Target, an Hpt domain-containing protein from Salipiger marinus: MAIKKYPEDLSGAKSELYEQDHVTPDFALRDSVSRDIFDPEIFEELRELFGEDRTRLALEELSSCLQDSFPNVAPEDLDRDQIFRRAHFLVARAGLMGFTALRDTCVDLQHACAKGSPFGKEYSRTLETTTATRNAIASLL

Starting binder, a 113-residue nanobody numbered sequentially: DVQLVESGGGLVQPGGSLRLSCAASESLSKFRFMAWYRQGPGEQRELVAVINNYDDTLYADSVKGRFTISRDNAKNMVYLLMSNLRPEDTAVYYCNRSRTGPWGQGTQVTVSS

This is the structural model for those sequences.
């Protein structure tokens, strides 16, 4: 099923939990993970639905998928249809787990691919966001 | 507390279809996620499908391509359309927004020839 909706606004994501006197809650966003990349409220709601083991598996699967989805080559050497399908697949996964920057960049990338527009800017942003998202996942595991 | 009432279960032959319904006592627009779970005889309750407020969905591998979760916020309903049913889909089906409950009575689905 194609995913057509835009994500909710990410405004106001900030880290408030560093340097506390007590152990932070399990779902607390650490200072090393940008709130622009990851929304902890969305993620914690999903974790309540999935449980710990299923959540860990989902994070590992997403990171593995990202490793192979967007090769670091010139955009003119890419298969536009393949890139569209990969971006489209990631929109739902990223959105469900709270990786909203990845969701947004994949929405923009698939849109550019579908229109036949040049997509080099969107692709470069996707490479950067993919790297940041994988780093965020590693911090959560 | 929100009350969730499941309905639409029944006895169906293998290969058949059913649509399960979940009526919520509060507006569904308040909840980011809704899910269907199922529990077979002597088994643990397992997640079947999830939908968020953007209609993004995720399915258990055992039901991919056969089941569809959807929501209708105007009617305050969540649905599970089940197609190509198999005997192993026999279970009590529950909707919820958390795996820890509280749970409704669920709706029994029995797939048998």
């Amino acid at each position: 099923m194609a995913i057509k909706k835009y994500p909710e606004d990410l405004s106001g994501a900030k880290s408030e939990l560093y340097e506390q006197d007590h152990v932070t809650p399990d779902f607390a966003l650490r200072d090393s993970v940008s709130r622009d990349i990851f929304d902890p409220e969305i993620f914690e709601e999903l974790r309540e639905l999935f449980g710990e083991d299923r959540t860990r598996l989902a994070l590992e699967e997403l990171s593995s998928c990202l490793q192979d989805s967007f090769p670091n080559v010139a955009p003119e050497d890419l298969d536009r249809d393949q890139i569209f399908r990969r971006a489209h697949f990631l929109v739902a996964r990223a959105g469900l787990m709270g990786f909203t920057a990845l969701r947004d960049t994949c929405v923009d990338l698939q849109h550019a691919c579908a229109k036949g527009s040049p997509f080099g800017k969107e692709y470069s942003r996707t490479l950067e966001t993919t790297t940041a998202t994988r780093n965020a996942i590693a911090s959560l595991l | 507390d929100v009350q969730l009432v499941e309905s639409g279960g029944g006895l169906v032959q293998p290969g058949g279809s059913l649509r399960l319904s979940c009526a919520a006592s509060e507006s569904l627009s308040k909840f980011r996620f809704m899910a269907w779970y199922r529990q077979g005889p002597g088994e643990q309750r397992e997640l079947v499908a999830v939908i968020n407020n953007y209609d993004d969905t995720l399915y258990a591998d055992s039901v991919k391509g056969r089941f569809t979760i959807s929501r209708d916020n105007a009617k305050n309903m969540v649905y599970l359309l089940m197609s190509n049913l198999r005997p192993e889909d026999t279970a009590v089906y529950y909707c919820n927004r958390s795996r820890t409950g509280p749970w409704g009575q669920g709706t029994q689905v029995t797939v048998s020839s």

The site is mostly helical. Target I42, L46, L49, F50, A92 and L96 form a nonpolar surface, accompanied by acidic E45, E48 and D104 and basic R54, R93 and R103. Binder F33 and R32 in CDR1 meet the helix bearing E45, while CDR2 covers L96 and pairs D56 with target R103. Binder Y37 in the framework and R99 in CDR3 hydrogen-bond to the target backbone. Every structure and outcome here reflects a model's prediction of the interface rather than a laboratory measurement.

The first variant combines F to Y at position 33 with D to F at position 55, and ranks lower than the starting design. Y33 keeps the contacts with target E45, L46, L49 and L96 and adds a hydrogen bond to the L96 backbone, while F55 only grazes target K4. These contacts do not explain the decline.

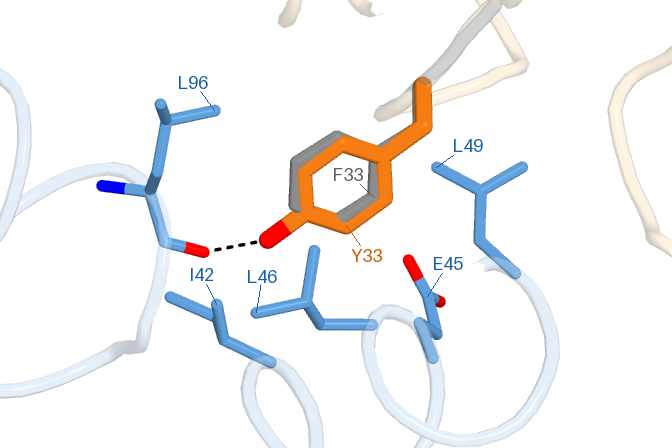
F to Y at position 33 near target E45, L46, L49 and L96, with the old side chain gray, the new one orange and target residues blue. These views use one predicted model apiece and draw its polar contacts as dashes; the text follows the consensus of the predictions, so the two can differ.

With F to P at position 33, predicted affinity decreases. Proline still meets target E45 and L49 but no longer reaches L46 or L96. Small gains elsewhere apparently cannot offset that loss, or proline's constraint on the backbone.

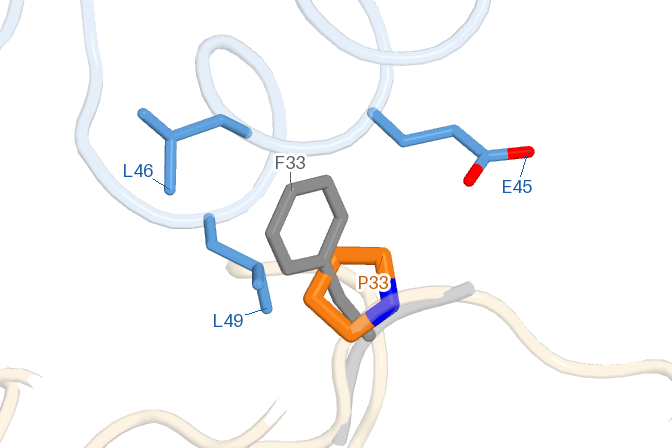
F to P at position 33, with target E45, L46 and L49.

Pairing F to Y at position 33 with N to Q at position 53 underperforms in silico. Y33 again bonds to the target L96 backbone, and neither amide at 53 makes a lasting contact. Tyrosine is common to two lower-ranked variants, which casts suspicion on it without isolating it.

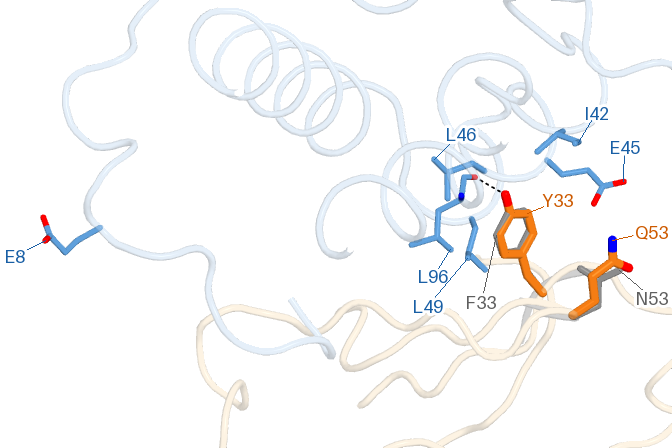
F to Y at position 33 and N to Q at 53, with target E8, I42, E45, L46, L49 and L96.

F to W at position 33, together with R to N at position 99, comes out far behind in the prediction. The model cannot place this binder reliably. Tryptophan may crowd the space beside target L46 and L49, or arginine's contacts with L49, F50 and G51 may be missed.

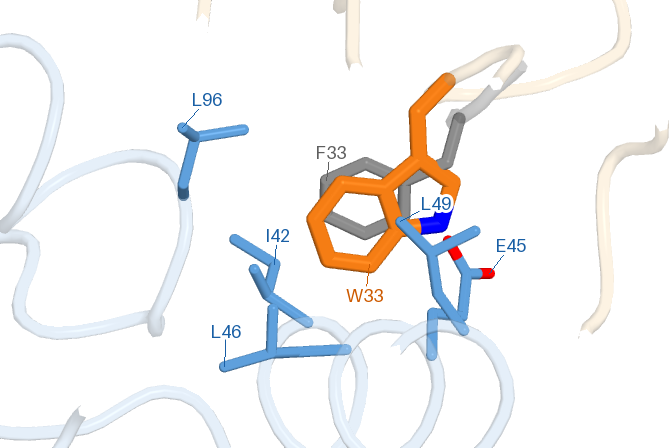
F to W at position 33, with target I42, E45, L46, L49 and L96.

V to Y at position 50 ranks much lower, and again no dependable binding geometry emerges. The original valine rests against target L49, plausibly in a space too tight for a large ring.

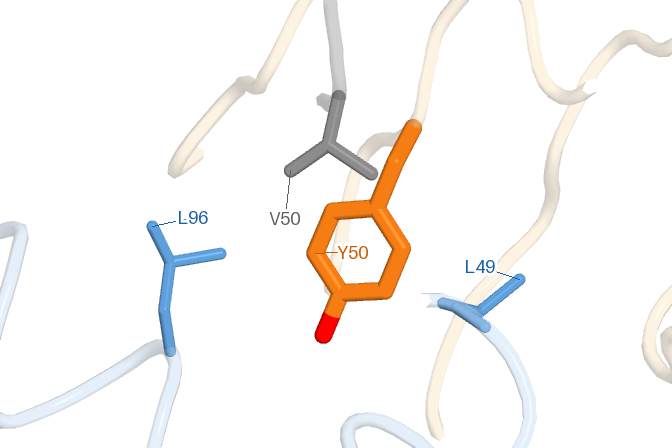
V to Y at position 50, with target L49 and L96.

Combining V to T at position 50 with D to E at position 56 is predicted to weaken binding. T50 keeps target L49 and adds F50. E56 retains only A92, losing L96 and the salt bridge to R103, which suggests that side-chain length matters here as well as charge. The polar threonine may also contribute.

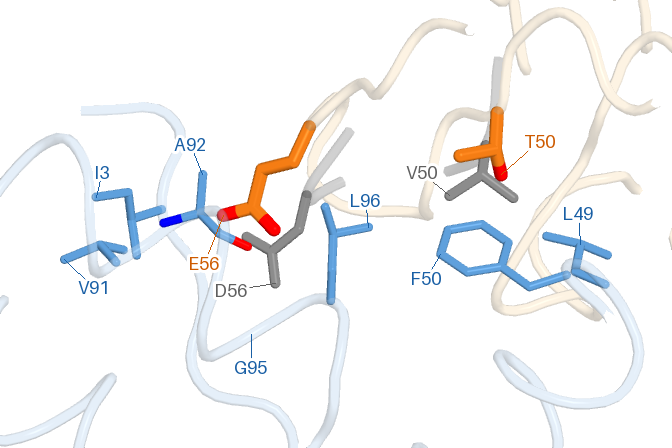
V to T at position 50 and D to E at 56, with target L49, F50, A92 and L96.

For N to I at position 53, predicted affinity decreases. Neither residue engages the target consistently, and binder L47 even gains a contact with target R54, so the contacts leave this result unexplained.

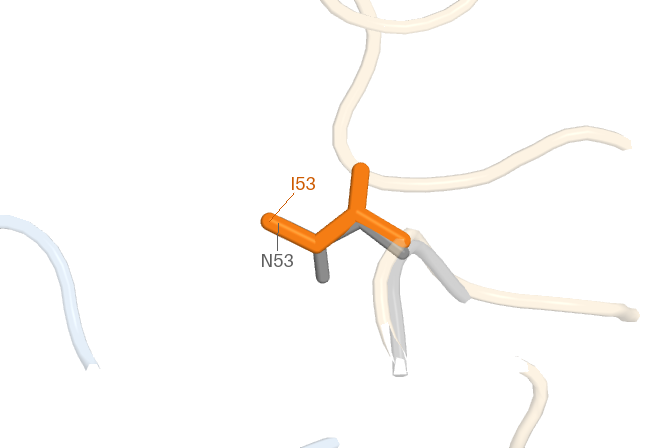
N to I at position 53, with no target residue near enough to draw.

L to D at position 58 outperforms the starting design in silico and becomes the running best. This CDR2 position gives up a nonpolar contact with target L96 and forms a salt bridge with target R54. With both R54 and R93 nearby, this edge of the site appears to suit an acid better than leucine.

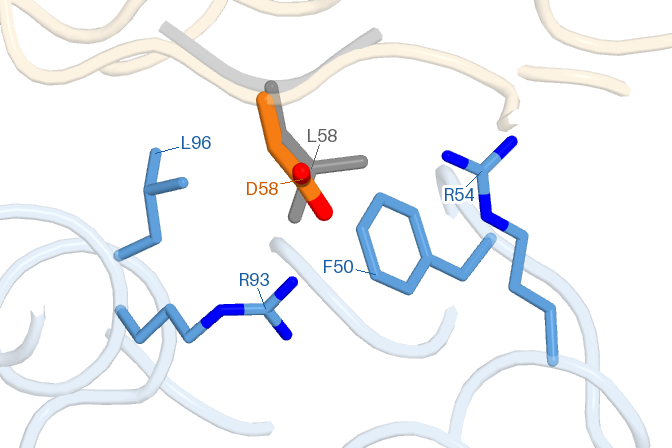
L to D at position 58, with target F50, R54, R93 and L96.

R to T at position 32, with F to L at position 33, ranks lower than the running best. T32 keeps target I42, but the salt bridge to E45 gives way to backbone hydrogen bonding, and L33 no longer reaches I42 or L96. The binder shifts, gaining hydrogen bonds to target G95 and E48 while D58 loses its partner. The two broken salt bridges are a plausible cost.

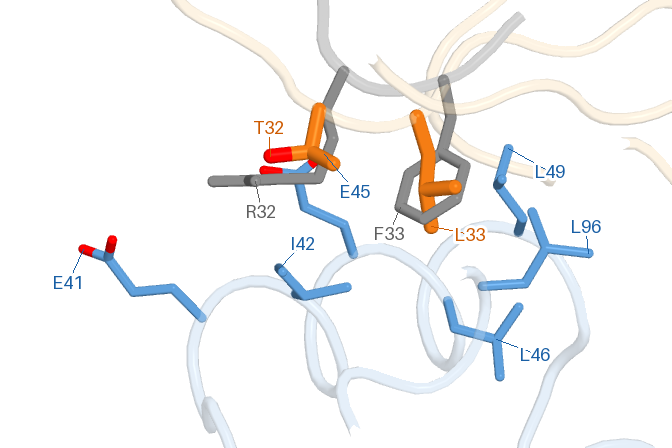
R to T at position 32 and F to L at 33, with target I42, E45, L46, L49 and L96.

V to D at position 50, plus D to G at position 58, is predicted to weaken binding greatly. D50 gives up valine's contact with target F50 and takes over the salt bridge to target R54, which G58 only brushes. The binder moves, and its D56 leaves target A92 and L96. Relocating the acid toward the nonpolar center may cost more than the bridge returns.

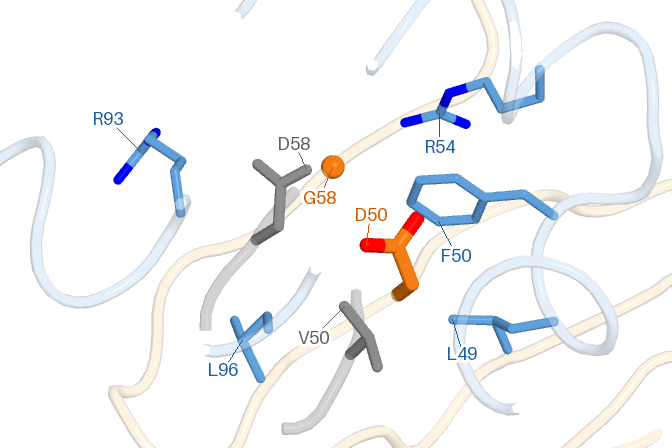
V to D at position 50 and D to G at 58, with target L49, F50, R54, R93 and L96.

F to H at position 33 leaves predicted affinity essentially unchanged and is not carried forward. Histidine keeps target I42, L46 and L49 and hydrogen-bonds to E45 and the L96 backbone. Polar bonds evidently can compensate for some hydrophobic contact here.

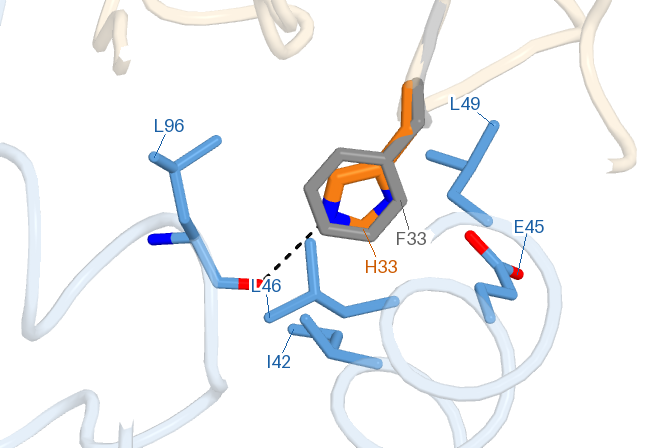
F to H at position 33, with target I42, E45, L46, L49 and L96.

F to N at position 33, with Y to A at position 54, comes out ahead in the prediction, and both mutations join the running best. N33 touches only target L49, giving up I42, E45, L46 and L96. A54, like the tyrosine, makes only glancing contact with target R103. Smaller side chains may let the binder settle more comfortably, but the contacts show no gain and neither mutation can be credited alone.

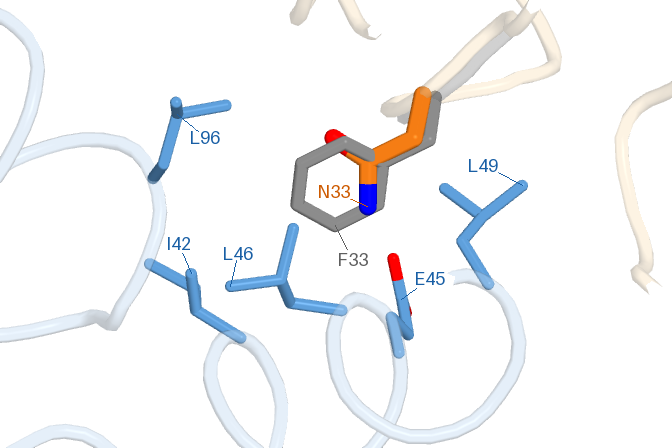
F to N at position 33, with target I42, E45, L46, L49 and L96.

S to Y at position 98 underperforms in silico. Serine in this CDR3 position hardly reaches target E48, whereas tyrosine lies against it. An aromatic ring may be a poor neighbor for this carboxylate, though the contacts show no clear penalty.

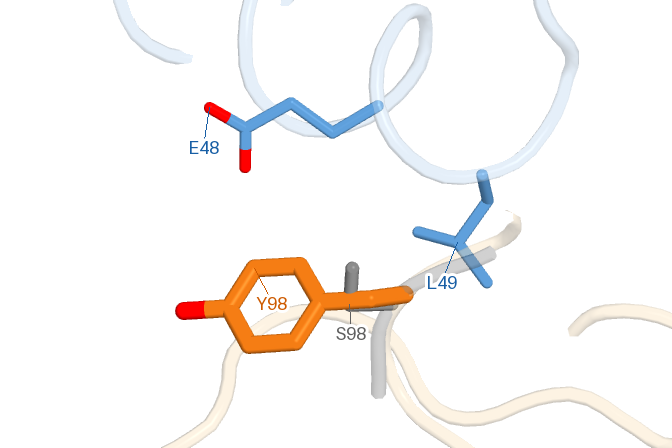
S to Y at position 98, with target E48 and L49.

R to H at position 99 ranks about level with the running best, which is retained. The backbone-to-backbone hydrogen bond with target E48 and the G51 contact persist. Histidine trades packing against E48 and L49 for F50 and another bond to the E48 backbone, while binder S98 also engages E48. The exchanges seem to balance.

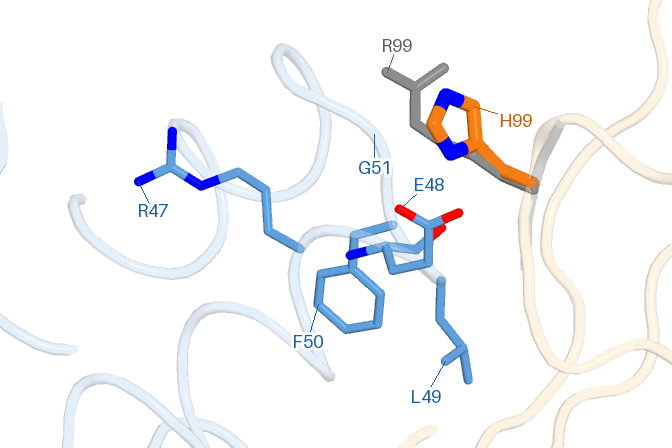
R to H at position 99, with target E48, L49, F50 and G51.

With A to R at position 54 and T to A at position 57, predicted affinity increases, and both are carried forward. Binder R54 lies along target R103 and forms a salt bridge with D104, while position 57 remains marginal to target A92 and L96. The new bridge probably outweighs the repulsion between the arginines, although the two mutations are not tested separately.

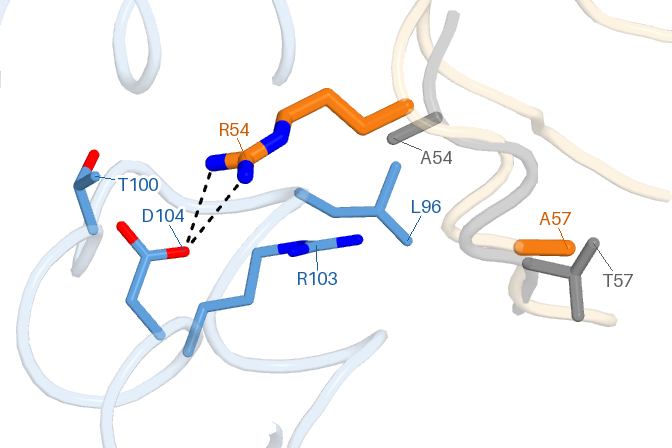
A to R at position 54 and T to A at 57, with target L96, T100, R103 and D104.

N to Y at position 33 ranks far lower than the running best. Tyrosine extends beyond target L49 to E45, L46 and L96 and bonds to the L96 backbone, yet binder D58 loses its salt bridge with target R54. This single mutation suggests that tyrosine's bulk disturbs the fit elsewhere, and agrees with the earlier tyrosine variants.

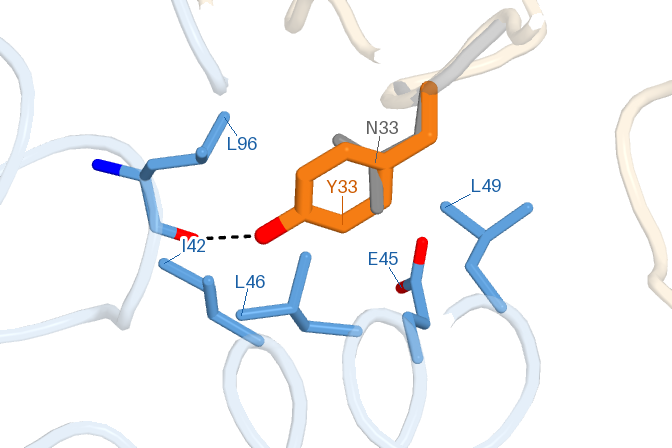
N to Y at position 33, with target I42, E45, L46, L49 and L96.

N to K at position 33, with I to L at position 51, comes out well behind in the prediction. K33 forms a salt bridge with target E45, bonds to the I42 backbone and adds L46 and L96, while L51 loses isoleucine's faint contact with L96. Binder R32 leaves target I42, and the D58 salt bridge breaks again. Local gains may come at the expense of the wider interface, though the mutations cannot be separated.

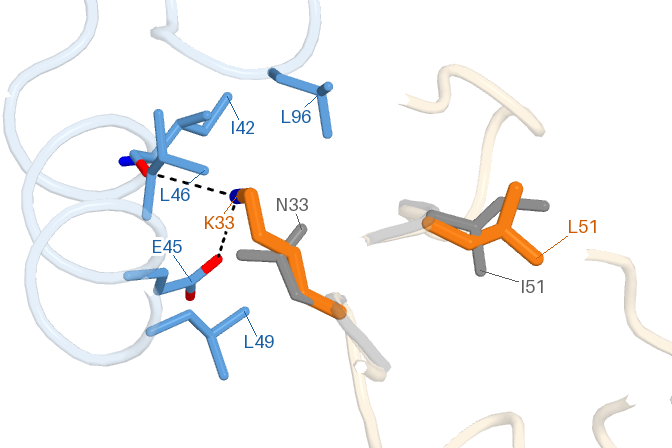
N to K at position 33 and I to L at 51, with target I42, E45, L46, L49 and L96.

The overall best carries N33, R54, A57 and D58. It ranks far higher than the starting design, and its interface is predicted with confidence.

Final binder: DVQLVESGGGLVQPGGSLRLSCAASESLSKFRNMAWYRQGPGEQRELVAVINNRDDADYADSVKGRFTISRDNAKNMVYLLMSNLRPEDTAVYYCNRSRTGPWGQGTQVTVSS

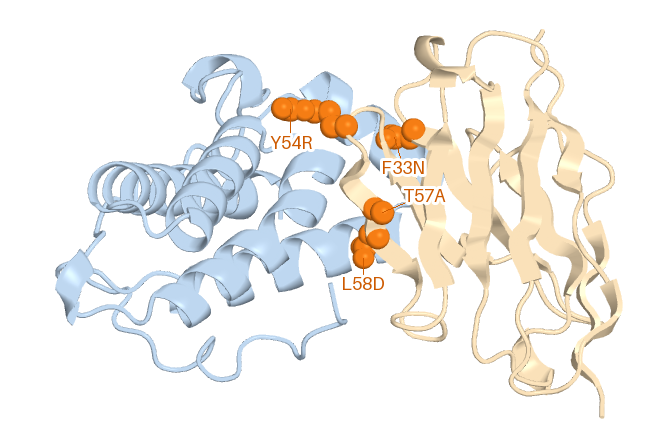
The final complex, with the target pale blue, the binder pale orange and side chains that differ from the start shown as orange spheres.

The predictions favor compact side chains over the target's nonpolar center, surrounded by matched charges. Binder A35, L47, V50 and N52 cover target L49, F50 and L96, with position 50 best left small and nonpolar. Binder Y37 and the backbone at 99, where arginine and histidine fare alike, hold the target backbone at L49 and E48. Around them, binder R32 pairs with target E45, binder D56 with target R103, binder D58 with target R54, and binder R54 with target D104. The acid at 58 is the only gain shown by a mutation on its own.

At position 33, the predictions favor asparagine over tyrosine, rate histidine level with phenylalanine, and disfavor proline, so small size alone is not enough. They also count against tyrosine at 50 or 98, isoleucine at 53, and combinations that lengthen the acid at 56 or move the acid from 58 to 50. Extra contacts at one position are a poor guide, especially when a salt bridge is lost elsewhere.